# Tuning a minibinder against a bdelloid peptidase M23 domain

The binder covered a patch of loops and neighbouring strands on a peptidase M23 domain-containing protein from Bdelloidea. This surface mixed positively charged arginines and lysines with aromatic rings and exposed backbone.

Target sequence: MSLSGIVKSSHVSVIAITDGLTGSNGLNSAMSRILPSTGQTQAHITSPYGSTATRRNHGGVDLNYNVGQSGINLKHPTVHSPVNGKVTFVGGQYGTIKIQDAHRVSHEILHTNSQNVRVGSSVRAGEPIGTMGGVGPRGRNQYPQHVHYQIKENNKPVNPQTWWSQNSG

The starting design was a helical minibinder of 87 residues: SADERLERELDARFDRFVHAYGGQSELFLDFMLDLLRRYRGQPVLRRIMRRLWREFVIAFDGGDEDSVDDEEFDEFFRRVRARLEAE

In silico complex, binder last:
């Protein structure tokens, strides 16, 4: 005879520890929600926010589990929403998912290989929304397998580190 | 046409660059400098560079399909030309 489980809502220990950190660690928590730890590897920033050789004002960070085109990234790992919100865009030429939070701030994941949400869906932070990819206008594997995560306020990119430090608490 | 063949060749070069180097904007500037150096006499080169620049910034530099504009490209292109002229 199997017991029907009483499902208790509880924080995962890693998530609770990350959420309990003092100071400006909100981006680390958001990154951990987008690409959860696999036990022996965790997501890291592969390209930071800031002024670049190609743009004067841009905003976003690139993340994956491995450097380059090897390892778990090539298996299209699940990506998850960084926030509670409503999906406002899915697909396009770059495999984009945009999620608007309660303050109308847009959280955007690019290059997804697949999307399992639709415009108008409500999502919770940590909810699966698709899979990591390299989708661009000329093919599903046009770009290296990674997540590009960006935040926009009033349709303008903002530094995700700064934004989360000001909005995580 | 010859323009279409050139565009396919440059798309292939861009794809190899992106596969090897990802979202490294300094290296993308060098890539575009090399394209300008090699193909500056081709009438369609600037249009191709604009499209590749747009693809790169949307993919790696926080752009999106709705917000990237020609003024930003023109500024980038001037930077590439300035570097070529300094050689």
């Amino acid at each position: 005879m199997s017991l029907s489980g009483i499902v208790k809502s509880s924080h995962v220990s890693v998530i609770a520890i990350t959420d309990g950190l003092t100071g400006s660690n909100g981006l680390n928590s958001a990154m951990s929600r987008i690409l959860p730890s696999t036990g022996q590897t965790q997501a890291h920033i592969t390209s930071p926010y800031g002024s670049t050789a190609t743009r004067r004002n841009h905003g976003g960070v690139d993340l994956n589990y491995n450097v380059g085109q090897s390892g778990i990234n090539l298996k299209h790992p699940t990506v998850h929403s960084p926030v509670n919100g409503k999906v406002t865009f899915v697909g396009g030429q770059y495999g984009t998912i945009k999620i608007q939070d309660a303050h109308r701030v847009s959280h955007e994941i690019l290059h997804t290989n697949s999307q399992n949400v639709r415009v108008g869906s409500s999502v919770r932070a940590g909810e699966p929304i698709g899979t990591m990819g390299g989708v661009g206008p000329r093919g599903r594997n046009q770009y290296p397998q990674h997540v590009h995560y960006q935040i926009k306020e009033n349709n303008k990119p903002v530094n995700p580190q700064t934004w989360w430090s000001q909005n995580s608490g | 046409s010859a323009d279409e063949r050139l565009e396919r060749e440059l798309d292939a070069r861009f794809d190899r660059f992106v596969h090897a180097y990802g979202g490294q904007s300094e290296l993308f500037l060098d890539f575009m400098l090399d394209l300008l150096r090699r193909y500056r006499g081709q009438p369609v080169l600037r249009r191709i560079m604009r499209r590749l620049w747009r693809e790169f910034v949307i993919a790696f530099d926080g752009g999106d399909e709705d917000s990237v504009d020609d003024e930003e490209f023109d500024e980038f292109f001037r930077r590439v030309r300035a570097r070529l002229e300094a050689e």

All structures and effects on binding here were computed by a structure prediction model, so they are presumably sensible estimates, but none was measured. Each mutant was made from, and compared with, the best design so far.

## 1. p.Asp66Glu

The verdict on p.Asp66Glu was improved predicted binding. Binder loop residue Asp66 had made no steady contact, whereas Glu66 lay against target Phe89 and formed a salt bridge with target Lys98, probably thanks to its extra methylene. The pose also shifted: binder Arg54 gained a hydrogen bond to target Gln93, and the binder backbone lost bonds to target Tyr143 and His111. The mutation was carried forward.

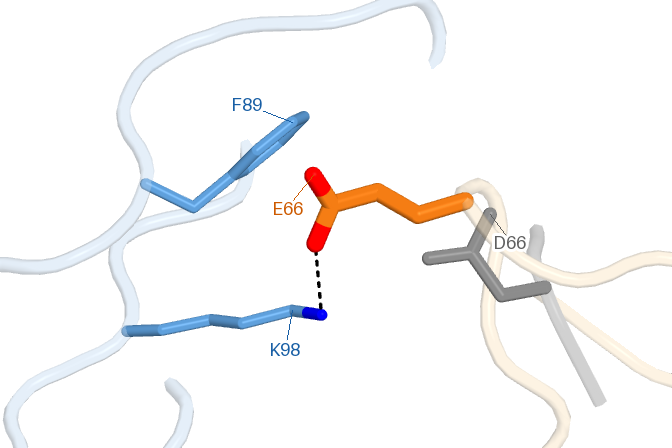
Binder p.Asp66Glu beside target Phe89 and Lys98, with the old side chain gray, the new one orange and target residues blue. In every panel, a dashed line is a polar contact in that particular model; some don't hold up in repeat predictions, and the text doesn't count them.

## 2. p.Asp11Tyr/p.Tyr21Asp/p.Ala59Met

What p.Asp11Tyr/p.Tyr21Asp/p.Ala59Met did was sharply reduce predicted binding, leaving no reliable pose. In binder helix 1, Asp11 had touched target Arg138 and Tyr21 had grazed target Thr54. In helix 3, Ala59 had nestled against target Tyr94 and Tyr143. Methionine may have been too bulky for that spot, although its effect was not isolated.

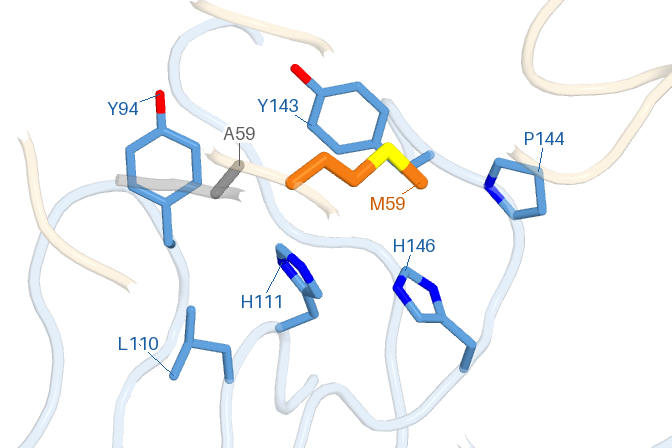
Binder p.Ala59Met among target Tyr94, His111 and Tyr143.

## 3. p.Arg54Pro/p.Glu55Asp

As for p.Arg54Pro/p.Glu55Asp, the mutant was predicted to bind far more loosely and could not be placed with confidence. In binder helix 3, Arg54 had hydrogen-bonded to target Gln93. Its neighbour Glu55 had touched target Pro137, formed a salt bridge with Arg138 and hydrogen-bonded to Gln142. Proline tends to break helices and aspartate has a shorter reach, so either could have been responsible.

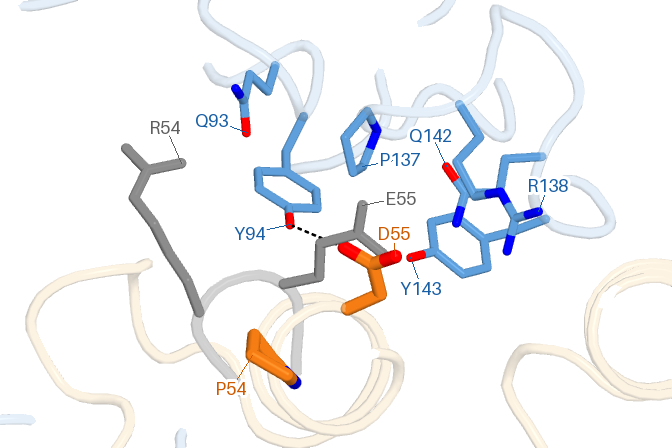
Binder p.Arg54Pro/p.Glu55Asp near target Gln93, Arg138 and Gln142.

## 4. p.Ala20Gln/p.Asp61Leu/p.Ser67Asp

With p.Ala20Gln/p.Asp61Leu/p.Ser67Asp in place, the modelled binder plausibly bound better. Binder positions 20 and 67 made no steady contact before or after, while loop residue Leu61 rested on target Asn57, as Asp61 had. An uncharged side chain may have been easier to shield from water there, but the contacts did not settle the cause. All three mutations were kept.

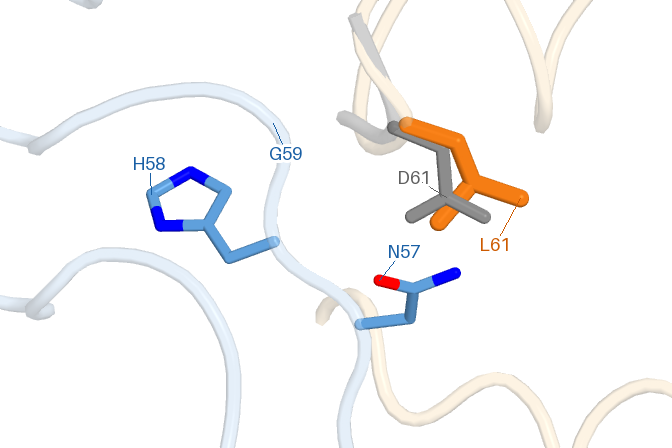
Binder p.Asp61Leu beside target Asn57, His58 and Gly59.

## 5. p.Asp64Leu

According to the structural model, p.Asp64Leu decreased binding. Binder loop residue Asp64 had formed a salt bridge with target Lys98, which leucine could only lean against. The pose shifted, bringing binder His19 into new contacts but breaking hydrogen bonds from the binder backbone to target Gly59 and Lys152. The lysine at target position 98 seemed to prefer a polar partner, and Asp64 stayed.

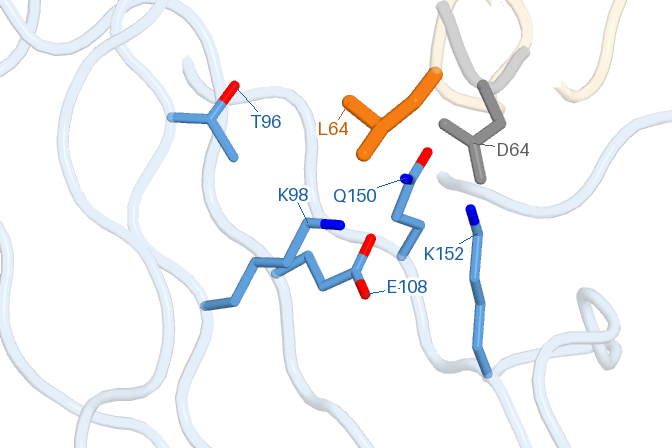
Binder p.Asp64Leu near target Lys98 and Lys152, with the old binder laid onto the new pose.

## 6. p.Glu55Asp/p.Leu61Asp

The verdict on p.Glu55Asp/p.Leu61Asp was greatly reduced predicted binding. Binder Asp55 kept the salt bridge to target Arg138 but exchanged the contacts with target Pro137 and Gln142 for a hydrogen bond to Tyr94. Binder Asp61 left target Asn57 for Thr52, Thr54 and Arg55. In the shifted pose, binder Glu66 lost both its partners. The new hydrogen bonds apparently did not repay these losses, though neither mutation could be blamed alone.

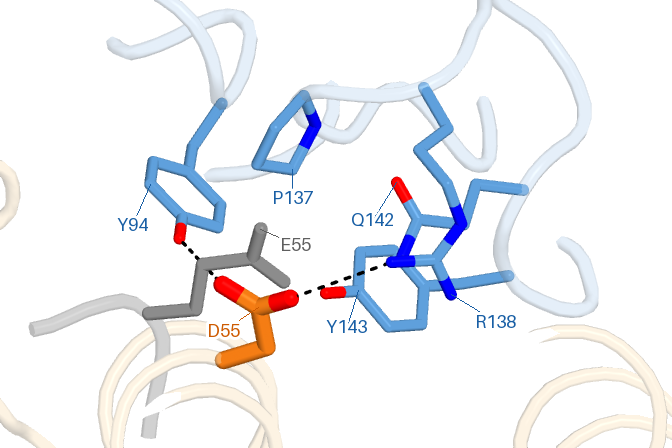
Binder p.Glu55Asp with target Tyr94, Pro137, Arg138 and Gln142.

## 7. p.Gln24Glu/p.Gly63Arg/p.Glu65Asp

What p.Gln24Glu/p.Gly63Arg/p.Glu65Asp did was weaken computed binding severely, with no dependable pose. In the binder's loops, Gln24 had touched target Arg55, and Gly63 had brushed target Gln150 and Lys152. Binder Glu65 had lain across target Phe89, Gly92 and Tyr94 while hydrogen-bonding to the Gln93 backbone. Shortening that side chain, or putting arginine beside a lysine, could each have hurt.

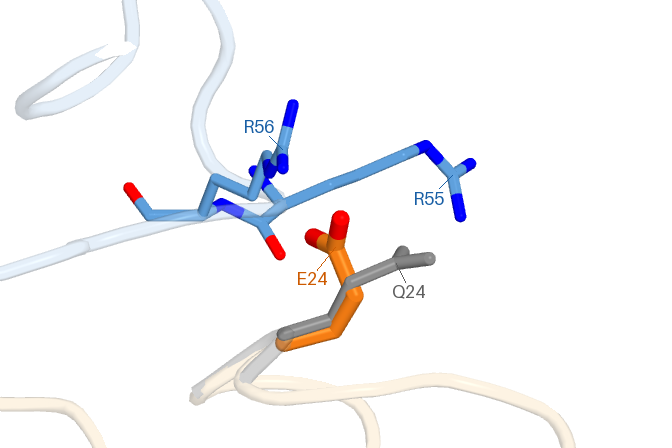
Binder p.Gln24Glu near target Arg55 and Arg56, overlaid on the earlier design's pose.

## 8. p.Gln24Lys/p.Glu55Trp/p.Phe60Glu

As for p.Gln24Lys/p.Glu55Trp/p.Phe60Glu, much looser binding was predicted, and the placement became uncertain. Phe60, in binder helix 3, had packed against target Tyr143 and shared a backbone hydrogen bond with target Gly59. The mutant removed that ring, took away an acid paired with target Arg138 and added positive charge near target Arg55. Any of these might have contributed.

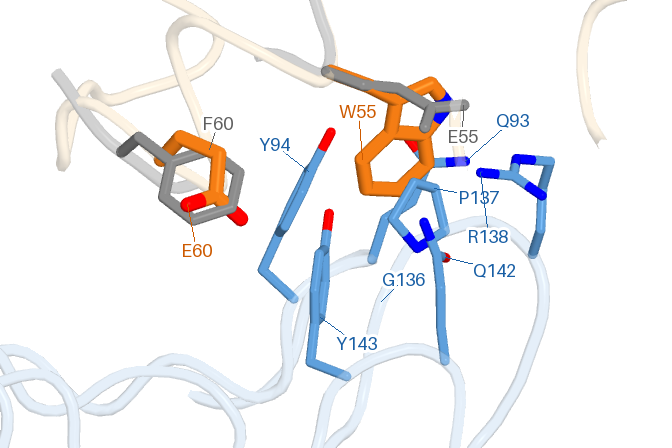
Binder p.Glu55Trp/p.Phe60Glu near target Arg138 and Tyr143, overlaid on the earlier design's pose.

## 9. p.Asp11Glu/p.Glu26Arg/p.Asp64Asn

With p.Asp11Glu/p.Glu26Arg/p.Asp64Asn in place, the binder was expected to bind about the same. Binder Glu11 still touched target Arg138, while Arg26 in helix 2 only skimmed target Arg55, where glutamate had packed. Binder Asn64 replaced a salt bridge with hydrogen bonds to target Lys98, Lys152 and Asn155, suggesting that a neutral polar group could serve there. The best design so far was retained.

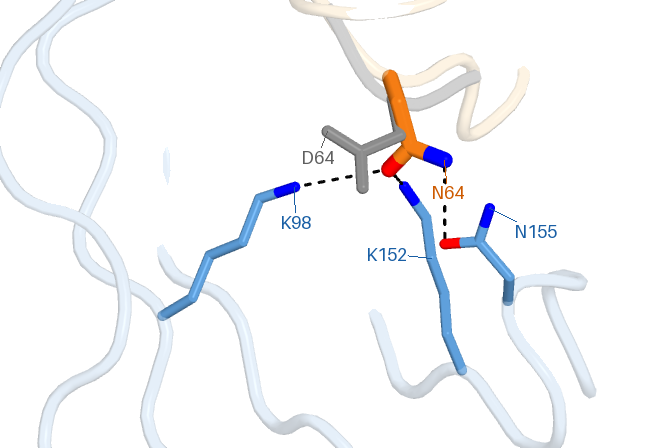
Binder p.Asp64Asn with target Lys98, Lys152 and Asn155.

## 10. p.Val18Lys/p.Ala59Gln

According to the model, p.Val18Lys/p.Ala59Gln decreased binding greatly and left no trustworthy pose. Val18, in binder helix 1, had lacked steady contacts, whereas binder Ala59 had sat against target Tyr94 and Tyr143. Like methionine earlier, glutamine may have crowded those rings, although the new lysine could also have mattered.

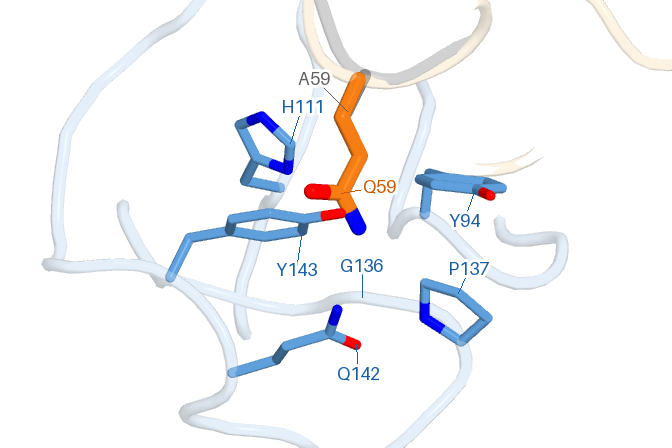
Binder p.Ala59Gln near target Tyr94 and Tyr143, overlaid on the earlier design's pose.

## 11. p.Gly63Leu

The verdict on p.Gly63Leu was far weaker predicted binding, without a convincing pose. Binder Gly63 had made only glancing contact with target Gln150 and Lys152. The loop probably had no room for a large side chain, or needed backbone angles that glycine adopts most easily. Sparse contacts did not mean that a position was free to change.

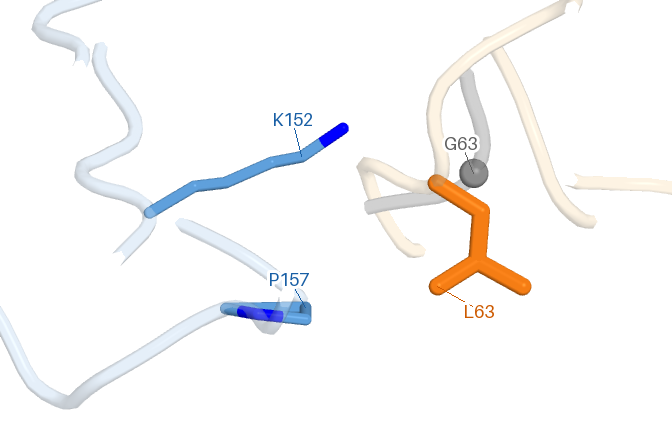
Binder p.Gly63Leu near target Lys152 and Pro157, overlaid on the earlier design's pose.

## 12. p.Ile58Gly

What p.Ile58Gly did was reduce modelled binding. Ile58, in binder helix 3, had pressed against target Tyr94, while glycine hardly reached that ring or target Leu110. The pose shifted, restoring backbone bonds to target Tyr143 and His111 but pulling binder Glu65 off target Gly92 and Gln93. Lost hydrophobic packing and a more flexible helix were both plausible causes.

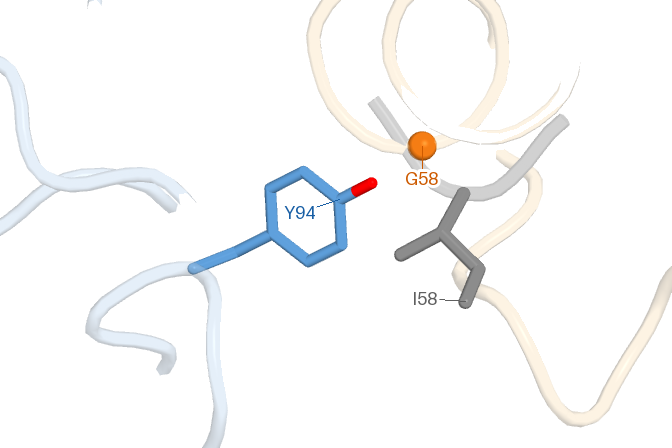
Binder p.Ile58Gly beside target Tyr94.

## 13. p.Glu55Arg

As for p.Glu55Arg, the prediction was much looser binding, with no assured placement. Binder Glu55 had engaged target Pro137, Arg138 and Gln142, and reversing its charge presumably turned a salt bridge into repulsion. Unlike the aspartate and tryptophan mutants, this one isolated position 55. All were consistent with a need for both glutamate's charge and its length.

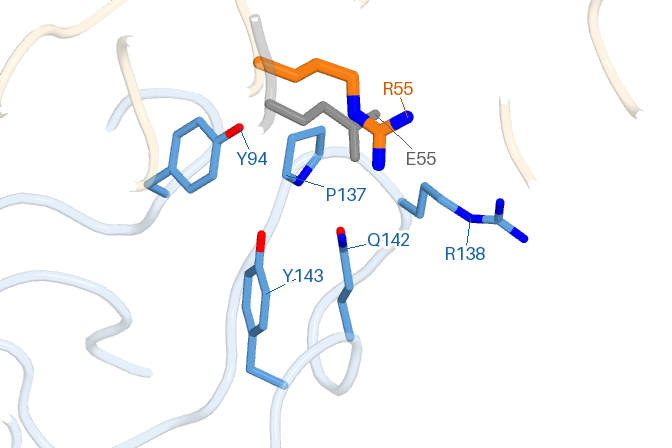
Binder p.Glu55Arg with target Pro137, Arg138 and Gln142.

## 14. p.Phe60Met/p.Glu65Arg/p.Glu66Ala

With p.Phe60Met/p.Glu65Arg/p.Glu66Ala in place, the binder was expected to bind far worse, and its pose was unresolved. It gave up the ring that met target Tyr143, the acid that bonded to the target Gln93 backbone and the acid paired with target Lys98. Their separate costs could not be told apart.

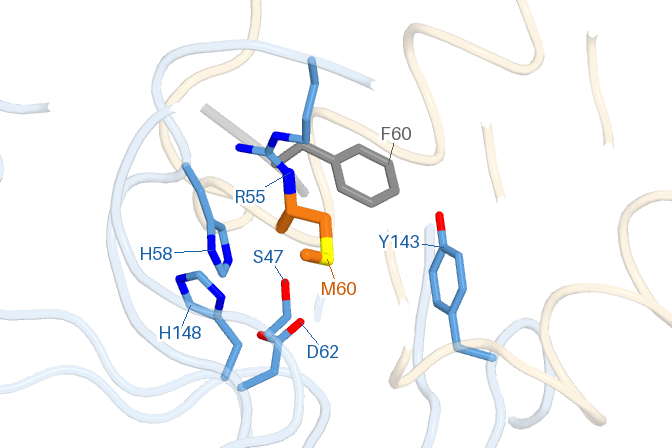
Binder p.Phe60Met among target His58, Tyr143 and His148.

## 15. p.Val18Ala/p.Leu29Glu

According to the structural model, p.Val18Ala/p.Leu29Glu increased binding greatly. Neither binder position, in helices 1 and 2 respectively, made steady target contact before or after. Elsewhere, the backbones of binder Gly23 and Ser25 gained hydrogen bonds to the target His58 backbone and Asn57, and binder Leu61 reached target Arg56. Binder Gln24 left target Arg55, and binder Glu66 lost its salt bridge. The benefit was probably indirect, perhaps a resettling of the loop between the two helices. Both mutations were kept.

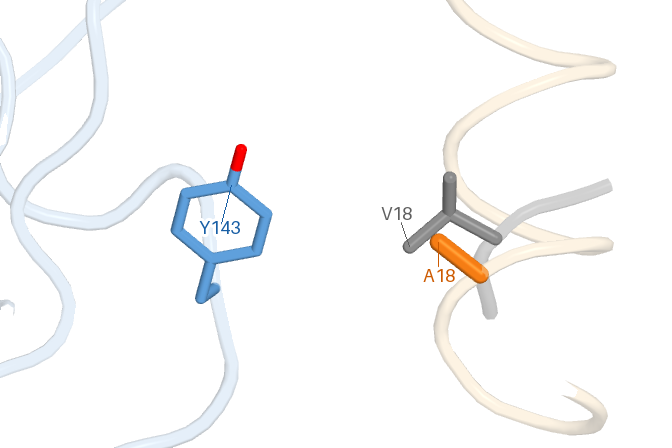
Binder p.Val18Ala shown with target Tyr143.

## What this target wants from a binder

The best design overall carried p.Val18Ala/p.Ala20Gln/p.Leu29Glu/p.Asp61Leu/p.Asp66Glu/p.Ser67Asp. It was predicted to bind far better than the starting design, with a confidently modelled interface.

Final sequence: SADERLERELDARFDRFAHQYGGQSELFEDFMLDLLRRYRGQPVLRRIMRRLWREFVIAFLGGDEEDVDDEEFDEFFRRVRARLEAE

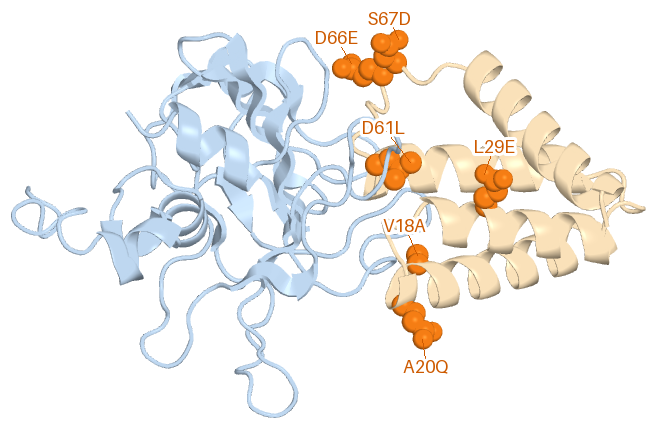
The final complex, with the target pale blue, the binder pale orange and side chains that differ from the start as orange spheres.

The predictions favored an interface carried by binder helix 3 and the following loop. On the helix, this meant glutamate at 55 for target Arg138, a hydrophobic side chain at 58 for target Tyr94 and, on less direct evidence, a small residue at 59 and an aromatic one at 60 against target Tyr143. In the loop, they favored glycine at 63, a polar group at 64 for target Lys98, and glutamate at 66, and probably 65, against target Phe89. Leu61, Ala18 and Glu29 of the binder were supported only in combination with other changes.

The predictions argued against reversing the charge at binder position 55, stripping the side chain from 58, making 64 hydrophobic, or adding bulk at 63 and probably 59. They favored preserving that core while varying the positions around it.